Researcher: The target is Glyoxalase domain-containing protein 5.

Target sequence: MAWKERGTSPPSCFIQRLDHLVLTVKSIEDTVAFYSKVLGMEVVTFKKFNLHEAGQEFEPKAQCPVPGSADFCLITAVPLEQLLEHLQACGVAIEEGPVARTGAVGPITSIYFRDPDENLVEVSKYCTDVAAGTEGEP

Starting binder: GAHHYPPHASLDFTPRRSKMLALLLRLAQRGKKKRERYAGDPEMAGVVKEIEELVAEMREKLYDAETDKDYKELRRIARRIKKLLAQ

A model of the two together, with the target as the first chain:
């Protein structure tokens, strides 16, 4: 991709990026604990994943704010073998993977598991950087 | 009503925690490879066991890490793991 620049977005795009999504969860504490332990996330102010406790959502809200309705994909640079070992150490069952899938910008290998609300969490690694002109690995 | 409330909580990745988790995963894998390489070597069995115990400790402490002091302790544990891996 000739326009791809590290650290900058193209100017003048109509939409620049996805800023955040809201998950409706049964327990804020359980969700925070899961994502902190398993994926290394932290509680922050106004960032990518906003959590609303089911039944105590702030307005305006989704029309059907149902725990367990989310299905999203996160990209890792970590070798997937290390992720698999880590998931096992955390007591997280693998629902599927490693399997080949198609990501937003090319082929990925994916691992699927569930969070406390049974949301589907996909963690994936792009299959190669060779087409992007990086390391010479096949 | 057009009320805008802050979310109850928000999650993201931060560089310090994300880098520490990546380091932990690399050290855990190196420990597993060392166990495989020296399987059946009684002189190395104690070293491998200590590595695995320290990896487990690092994982548990990373879960609760919040302060600079917590991250200093995690780096200390990581350095000890690296020393043992070099044996």
């Amino acid at each position: 991709m000739a326009w791809k620049e590290r650290g900058t977005s193209p100017p003048s795009c109509f939409i620049q990026r996805l800023d955040h999504l809201v998950l409706t969860v049964k327990s804020i504490e359980d969700t925070v604990a899961f994502y902190s332990k398993v994926l290394g996330m932290e509680v922050v102010t106004f960032k990518k994943f906003n959590l609303h406790e089911a039944g105590q959502e702030f307005e305006p809200k989704a029309q059907c704010p149902v725990p367990g309705s989310a299905d999203f994909c996160l990209i890792t640079a970590v070798p997937l073998e290390q992720l698999l070992e880590h998931l096992q150490a955390c007591g997280v069952a693998i629902e599927e993977g490693p399997v080949a899938r198609t990501g937003a910008v090319g082929p990925i290998t994916s691992i699927y598991f569930r969070d406390p609300d049974e949301n589907l969490v996909e963690v994936s690694k792009y299959c190669t950087d060779v087409a992007a002109g990086t390391e010479g690995e096949p | 009503g057009a009320h805008h409330y802050p979310p109850h909580a928000s999650l993201d990745f931060t560089p310090r925690r994300s880098k520490m988790l990546a380091l932990l995963l690399r050290l855990a894998q190196r420990g597993k490879k060392k166990r495989e390489r020296y399987a059946g070597d009684p002189e190395m069995a104690g070293v491998v066991k200590e590595i695995e115990e320290l990896v487990a400790e690092m994982r548990e402490k990373l879960y609760d890490a919040e302060t600079d002091k917590d991250y200093k302790e995690l780096r200390r544990i990581a350095r000890r793991i690296k020393k043992l891996l070099a044996q």

Modeller: Every structure and binding outcome here is computed from models of the two proteins together, and none is measured.

Researcher: The first trial is Phe13Ile+Leu25Glu. The binder's loop residue Phe13 rests against target Leu39 and Met41, and Leu25, in its first helix, against target Gln82 and His86. How is predicted binding affected?

Modeller: Very negatively. The variant has no reliable placement on the target. Losing an aromatic ring and putting a charge at a packed position could both hurt, but this trial cannot separate them.

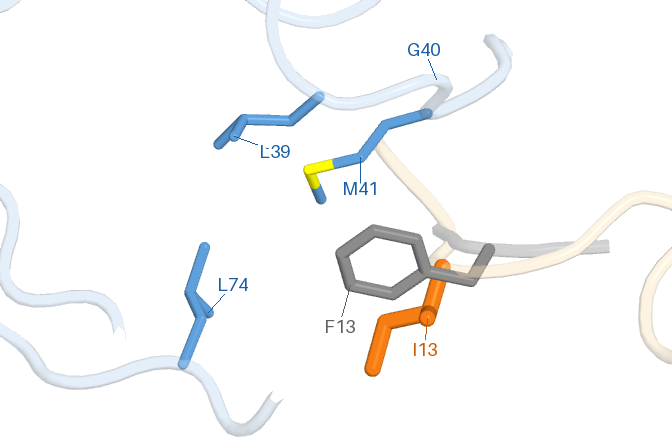
Phe13Ile near target Leu39, Met41 and Leu74, with the old side chain gray, the new one orange and target residues blue. In every panel, a dashed line is a polar contact in that particular model; only those that persist from model to model count as bonds in the text.

Researcher: Binder Tyr5, in a loop, has no consistent partner, while Tyr63, in the second helix, touches target Ala33 and Lys37. Is Tyr5Arg+Tyr63Phe good or bad for modelled binding?

Modeller: Neither. Arg5 hydrogen-bonds to the backbone of target Pro60, Phe63 adds target Ser36, and binder His8 reaches target Glu53 and Gln56. The extra contacts bring no clear advantage, so neither substitution is kept.

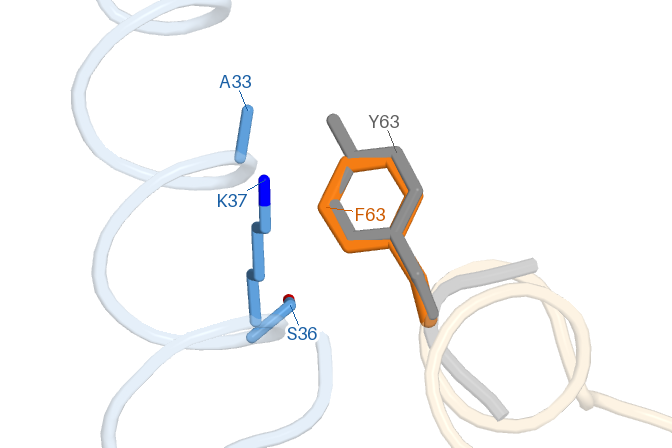
Tyr63Phe beside target Ala33, Ser36 and Lys37.

Researcher: Arg17, in the binder's first helix, hydrogen-bonds to the target backbone at Ser36, Gly40 and Met41 and lies against Glu42. Is Arg17Gln predicted to bind worse than the parent sequence?

Modeller: Yes, worse, and its position on the target is uncertain. Glutamine is shorter and neutral, so it probably lacks the reach or charge that suits those backbone carbonyls and the nearby acid.

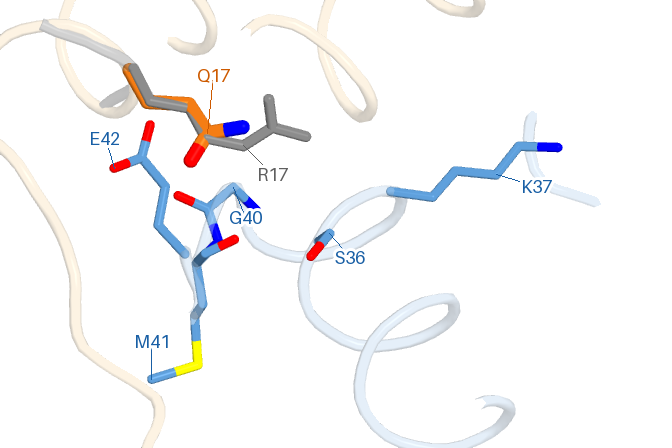
Arg17Gln with target Ser36, Gly40, Met41 and Glu42.

Researcher: The binder's loop residue Thr14 touches and hydrogen-bonds to target Glu42. Does Thr14Asn improve complementarity at the interface?

Modeller: No, predicted binding is about the same. Asn14 keeps both interactions while some neighbouring contacts shift. Either small polar side chain seems adequate, and threonine stays.

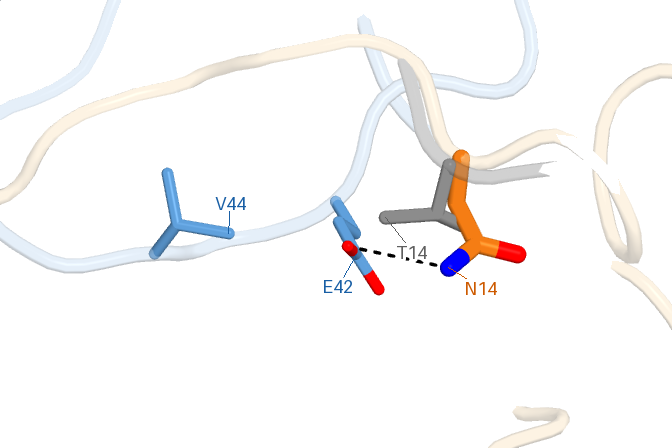
Thr14Asn near target Glu42 and Val44.

Researcher: Ala22, in the binder's first helix, just grazes target Val78. Is Ala22Phe predicted to improve on the parent sequence?

Modeller: No, it is a step backward, with no dependable bound arrangement. There may be too little room for a phenyl ring.

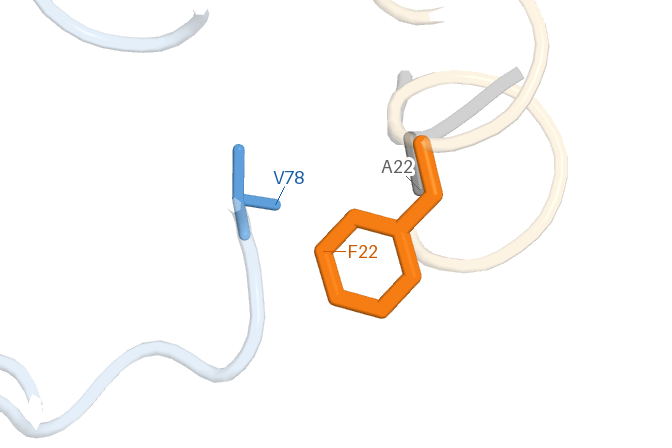
Ala22Phe beside target Val78.

Researcher: Binder Tyr63 lies against target Ala33 and Lys37. How is predicted binding affected by Tyr63Phe alone?

Modeller: It isn't, really. Phe63 keeps those partners and adds target Ser36, suggesting that the hydroxyl contributes little. The parent sequence stands.

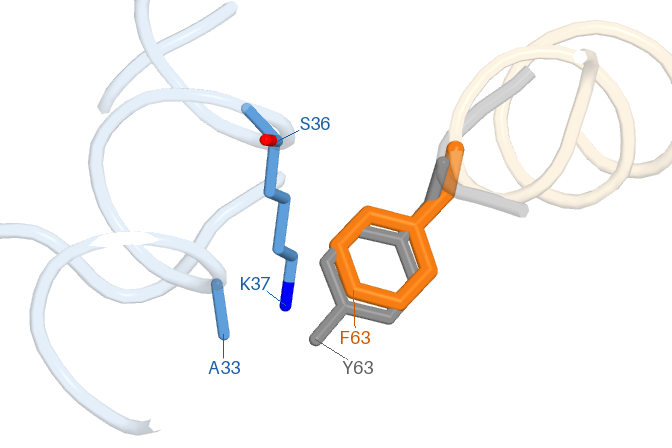
Tyr63Phe with target Ala33, Ser36 and Lys37.

Researcher: Binder Arg17 bonds to the target backbone at Ser36, Gly40 and Met41, and Leu21, a helical turn along, touches target Leu39. Good or bad for modelled binding: Arg17Lys+Leu21Met?

Modeller: Good, and both enter the parent sequence. Lys17 keeps the hydrogen bond to target Met41 and lies against Gly40 and Glu42. Met21 trades target Leu39 for Gly40 and His86, while binder Lys32 and Arg59 gain packing against target Glu85 and His86, respectively. Lysine preserves the charge and flexible methionine may help seat the helix, but neither can be credited alone.

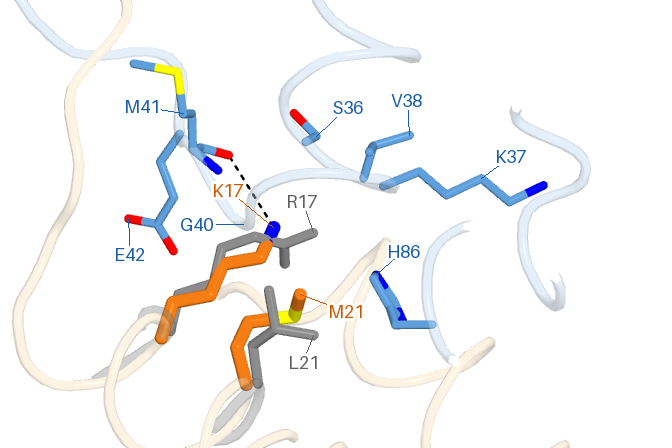
Arg17Lys+Leu21Met near target Ser36, Gly40, Met41, Glu42 and His86.

Researcher: Binder Phe13 sits against target Leu39 and Met41. Is Phe13Met expected to bind worse than this parent sequence?

Modeller: Yes, worse. Met13 keeps both partners and adds target Gly40, but binder Leu11 loses target Val32 and Glu42, and binder Met21 loses Gly40. The rigid ring may support the surrounding packing better than a flexible chain does.

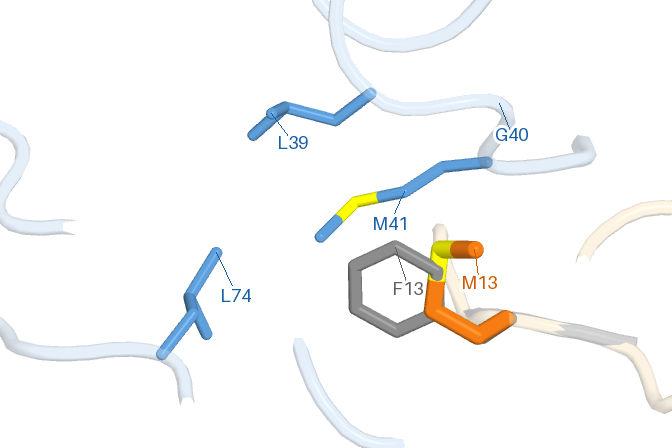
Phe13Met among target Leu39, Gly40, Met41 and Leu74.

Researcher: At that same site against target Leu39 and Met41, does Phe13Leu improve complementarity?

Modeller: No, predicted binding worsens. Leu13 reaches only Met41, and binder Met21 loses target Gly40 and His86. Being hydrophobic is apparently not enough here, and phenylalanine's size and flat shape probably matter.

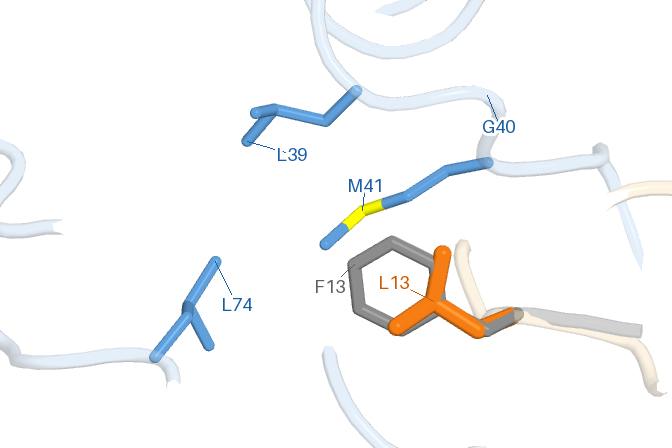
Phe13Leu among target Leu39, Gly40, Met41 and Leu74.

Researcher: Leu11, on the binder's strand, nestles among target Val32, Tyr35, Met41, Glu42, Val43 and Leu51, and its backbone pairs with target Phe49. Is Leu11Lys a predicted improvement?

Modeller: No, it is a large step backward, and the binder cannot be placed with confidence. The likely cause is the cost of burying a charge in a mostly hydrophobic pocket.

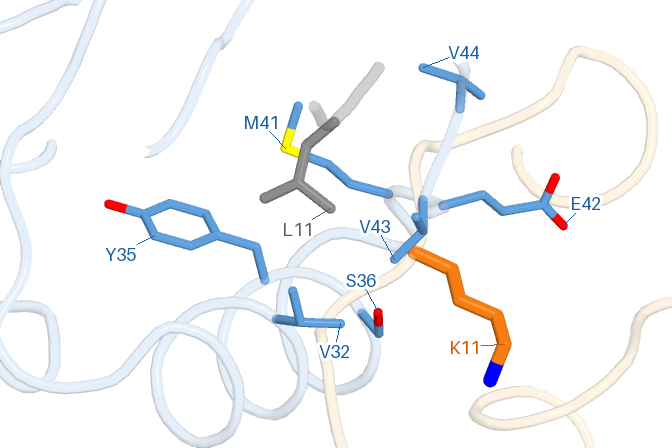
Leu11Lys, laid onto the parent sequence's pose, near target Val32, Tyr35, Met41 and Val43.

Researcher: Binder Leu25 meets Gln82 and His86 on a target helix. How does Leu25Trp affect predicted binding?

Modeller: Very negatively, with no trustworthy pose to inspect. Tryptophan is probably too bulky to fit between the two helices.

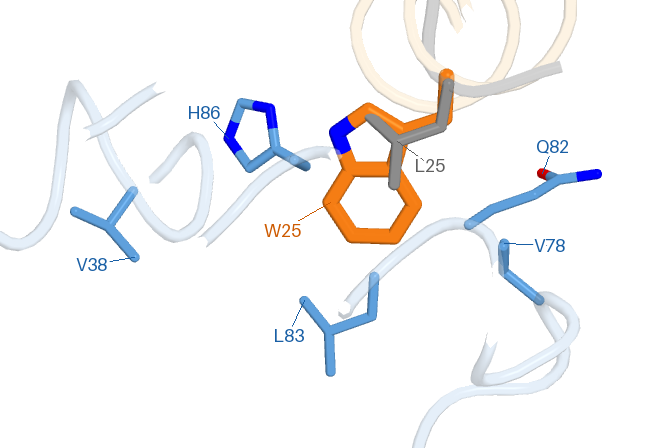
Leu25Trp near target Val38, Val78, Gln82, Leu83 and His86.

Researcher: Next door, binder Arg26 only brushes target Gln82. Is Arg26Gln good or bad for computed binding?

Modeller: Neither. Gln26 brushes the same residue, and binder Tyr5 loses a contact with target Val32. Position 26 seems peripheral, and arginine stays.

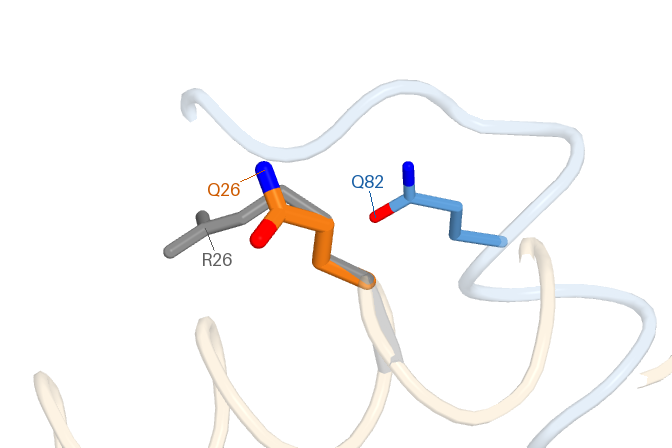
Arg26Gln beside target Gln82.

Researcher: The binder's loop residue Pro6 grazes target Ile28. Arg59, in its second helix, hydrogen-bonds to target His86 and lies against it and Ala89. Is Pro6Leu+Arg59Leu predicted to bind worse than the parent sequence?

Modeller: Yes, far worse, and no reliable complex emerges. Leucine cannot make arginine's side-chain hydrogen bond, and removing proline may loosen the loop. Either or both could be responsible.

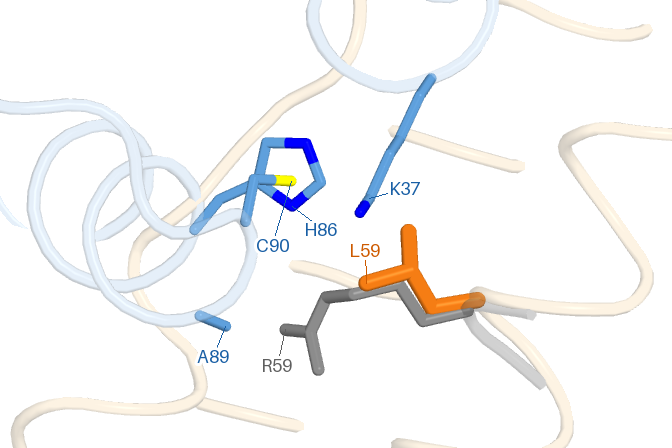
Arg59Leu, laid onto the parent sequence's pose, near target Lys37, His86, Ala89 and Cys90.

Researcher: Binder Leu11 fills the pocket that includes target Val32, Tyr35 and Leu51. Does Leu11Val improve the fit?

Modeller: No, modelled binding worsens. Val11 keeps the backbone bond to target Phe49 and touches Met41, Glu42, Val43 and Phe49, but misses Val32, Tyr35 and Leu51. Valine appears to have suitable chemistry and too little reach.

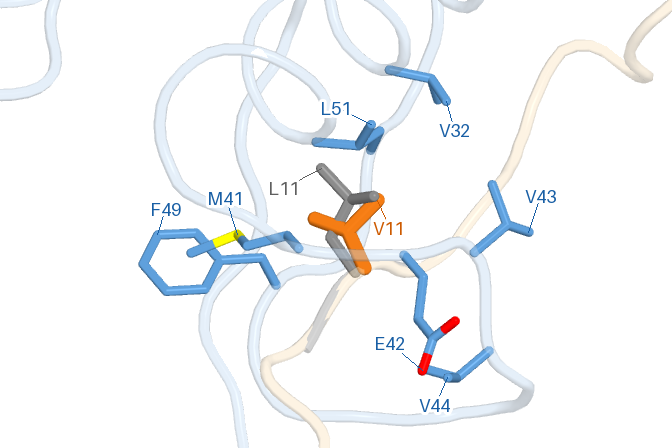
Leu11Val among target Val32, Met41, Val43, Phe49 and Leu51.

Researcher: In the current parent sequence, Tyr63 touches target Ala33, Ser36 and Lys37. Is Tyr63Ala predicted to be an improvement?

Modeller: Yes, and it is carried forward. Ala63 touches only target Lys37, so the contacts alone do not explain the gain. Since tyrosine and phenylalanine fare alike, a ring here may crowd the target helix.

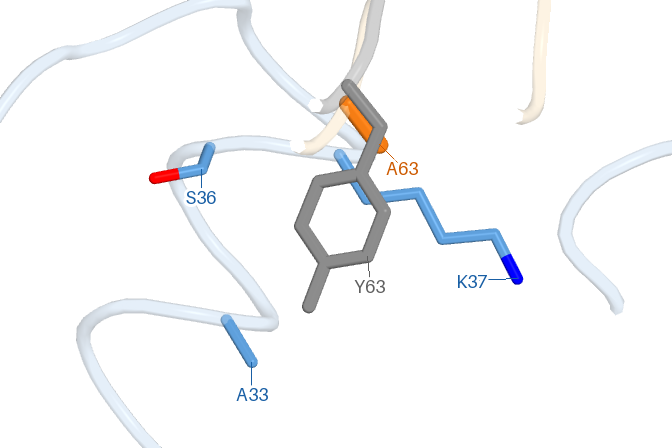
Tyr63Ala beside target Ala33, Ser36 and Lys37.

Researcher: Gln29, in the binder's first helix, touches and hydrogen-bonds to target Gln82. How is predicted binding affected by Gln29His?

Modeller: Positively, so it joins the parent sequence. His29 lies across target Glu81, Gln82 and Glu85, and its hydrogen bond goes to Glu85. The ring plausibly covers more of this acidic surface while still offering a hydrogen-bond donor.

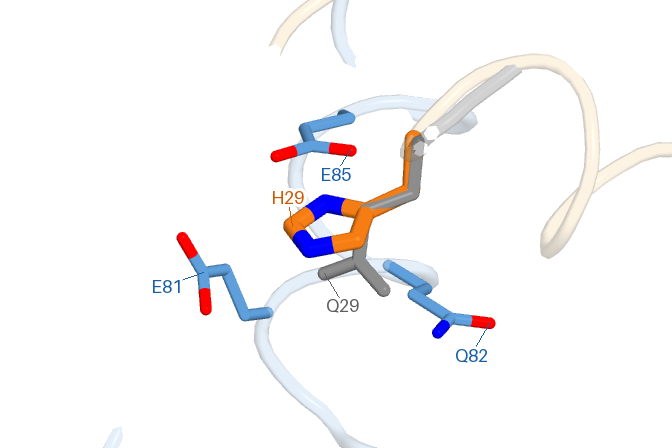
Gln29His with target Glu81, Gln82 and Glu85.

Researcher: Pro7, just before the binder's strand, rests on target Phe46. Good or bad for modelled binding: Pro7Gly?

Modeller: Neither. Gly7 gives up that packing and forms a backbone hydrogen bond with target Glu53. The two effects may offset each other, and proline stays.

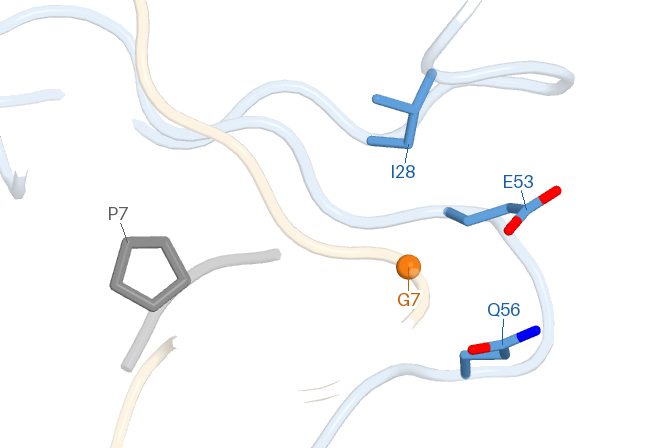
Pro7Gly, with the old binder laid onto the new pose, near target Ile28, Glu53 and Gln56.

Researcher: The binder's loop residue Asp12 pairs its backbone with target Glu42 and lies against target Lys47 and Lys48. Does Asp12Ile improve complementarity?

Modeller: No, predicted binding worsens. Ile12 keeps the backbone bond and touches target Val44 and Lys47, but loses Lys48. Binder Ser10 gains contacts, while binder Leu11 loses target Glu42. A negative charge probably suits the two lysines better than a hydrophobic group, so aspartate stays.

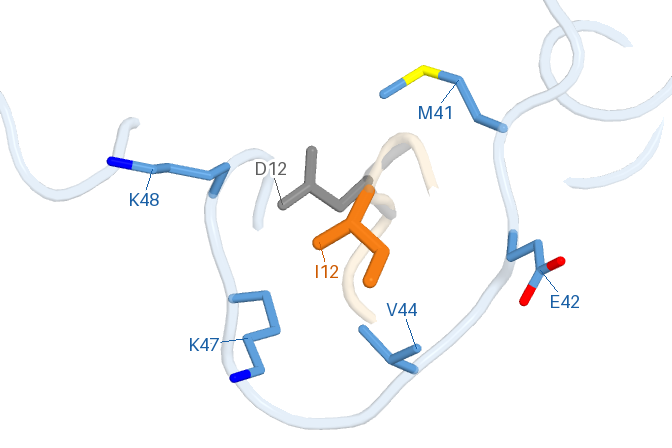
Asp12Ile near target Glu42, Val44, Lys47 and Lys48.

Researcher: Which design ranks best overall?

Modeller: The one carrying Arg17Lys+Leu21Met+Gln29His+Tyr63Ala. It is predicted to bind far better than the starting design, and its interface is modelled with confidence.

Final binder: GAHHYPPHASLDFTPRKSKMMALLLRLAHRGKKKRERYAGDPEMAGVVKEIEELVAEMREKLADAETDKDYKELRRIARRIKKLLAQ

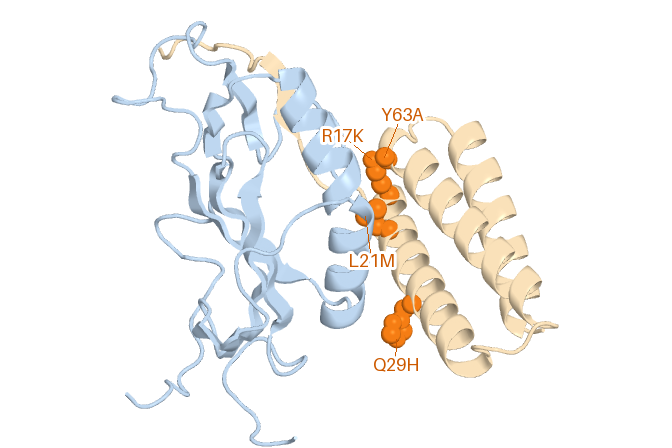
The final complex, with the target pale blue, the binder pale orange and the side chains that differ from the start as orange spheres.

Researcher: What does this target want from a binder?

Modeller: The predictions favor a short strand and loop, binder positions 9 to 12, whose backbone pairs with target Leu51, Val44, Phe49 and Glu42. Along that stretch and just beyond, they favor leucine at 11 to fill the hydrophobic pocket, aspartate at 12 beside the target's lysines, phenylalanine at 13, and a small polar residue at 14 for target Glu42.

On the binder's first helix, they favor a long, positive side chain at 17, with Lys17 and Met21 the best pair tried, then leucine at 25 and histidine at 29. Binder Lys32 forms a salt bridge with target Glu85 and binder Arg59 bonds to target His86, though neither is tested alone. At binder position 63, alanine is favored over an aromatic ring.

The predictions disfavor a charged or shorter residue at binder position 11, a hydrophobic replacement at 12, loss of the ring at 13, glutamine at 17, and large aromatics at 22 or 25. They also suggest that extra contacts are a poor guide unless the side chain's size and charge suit the site.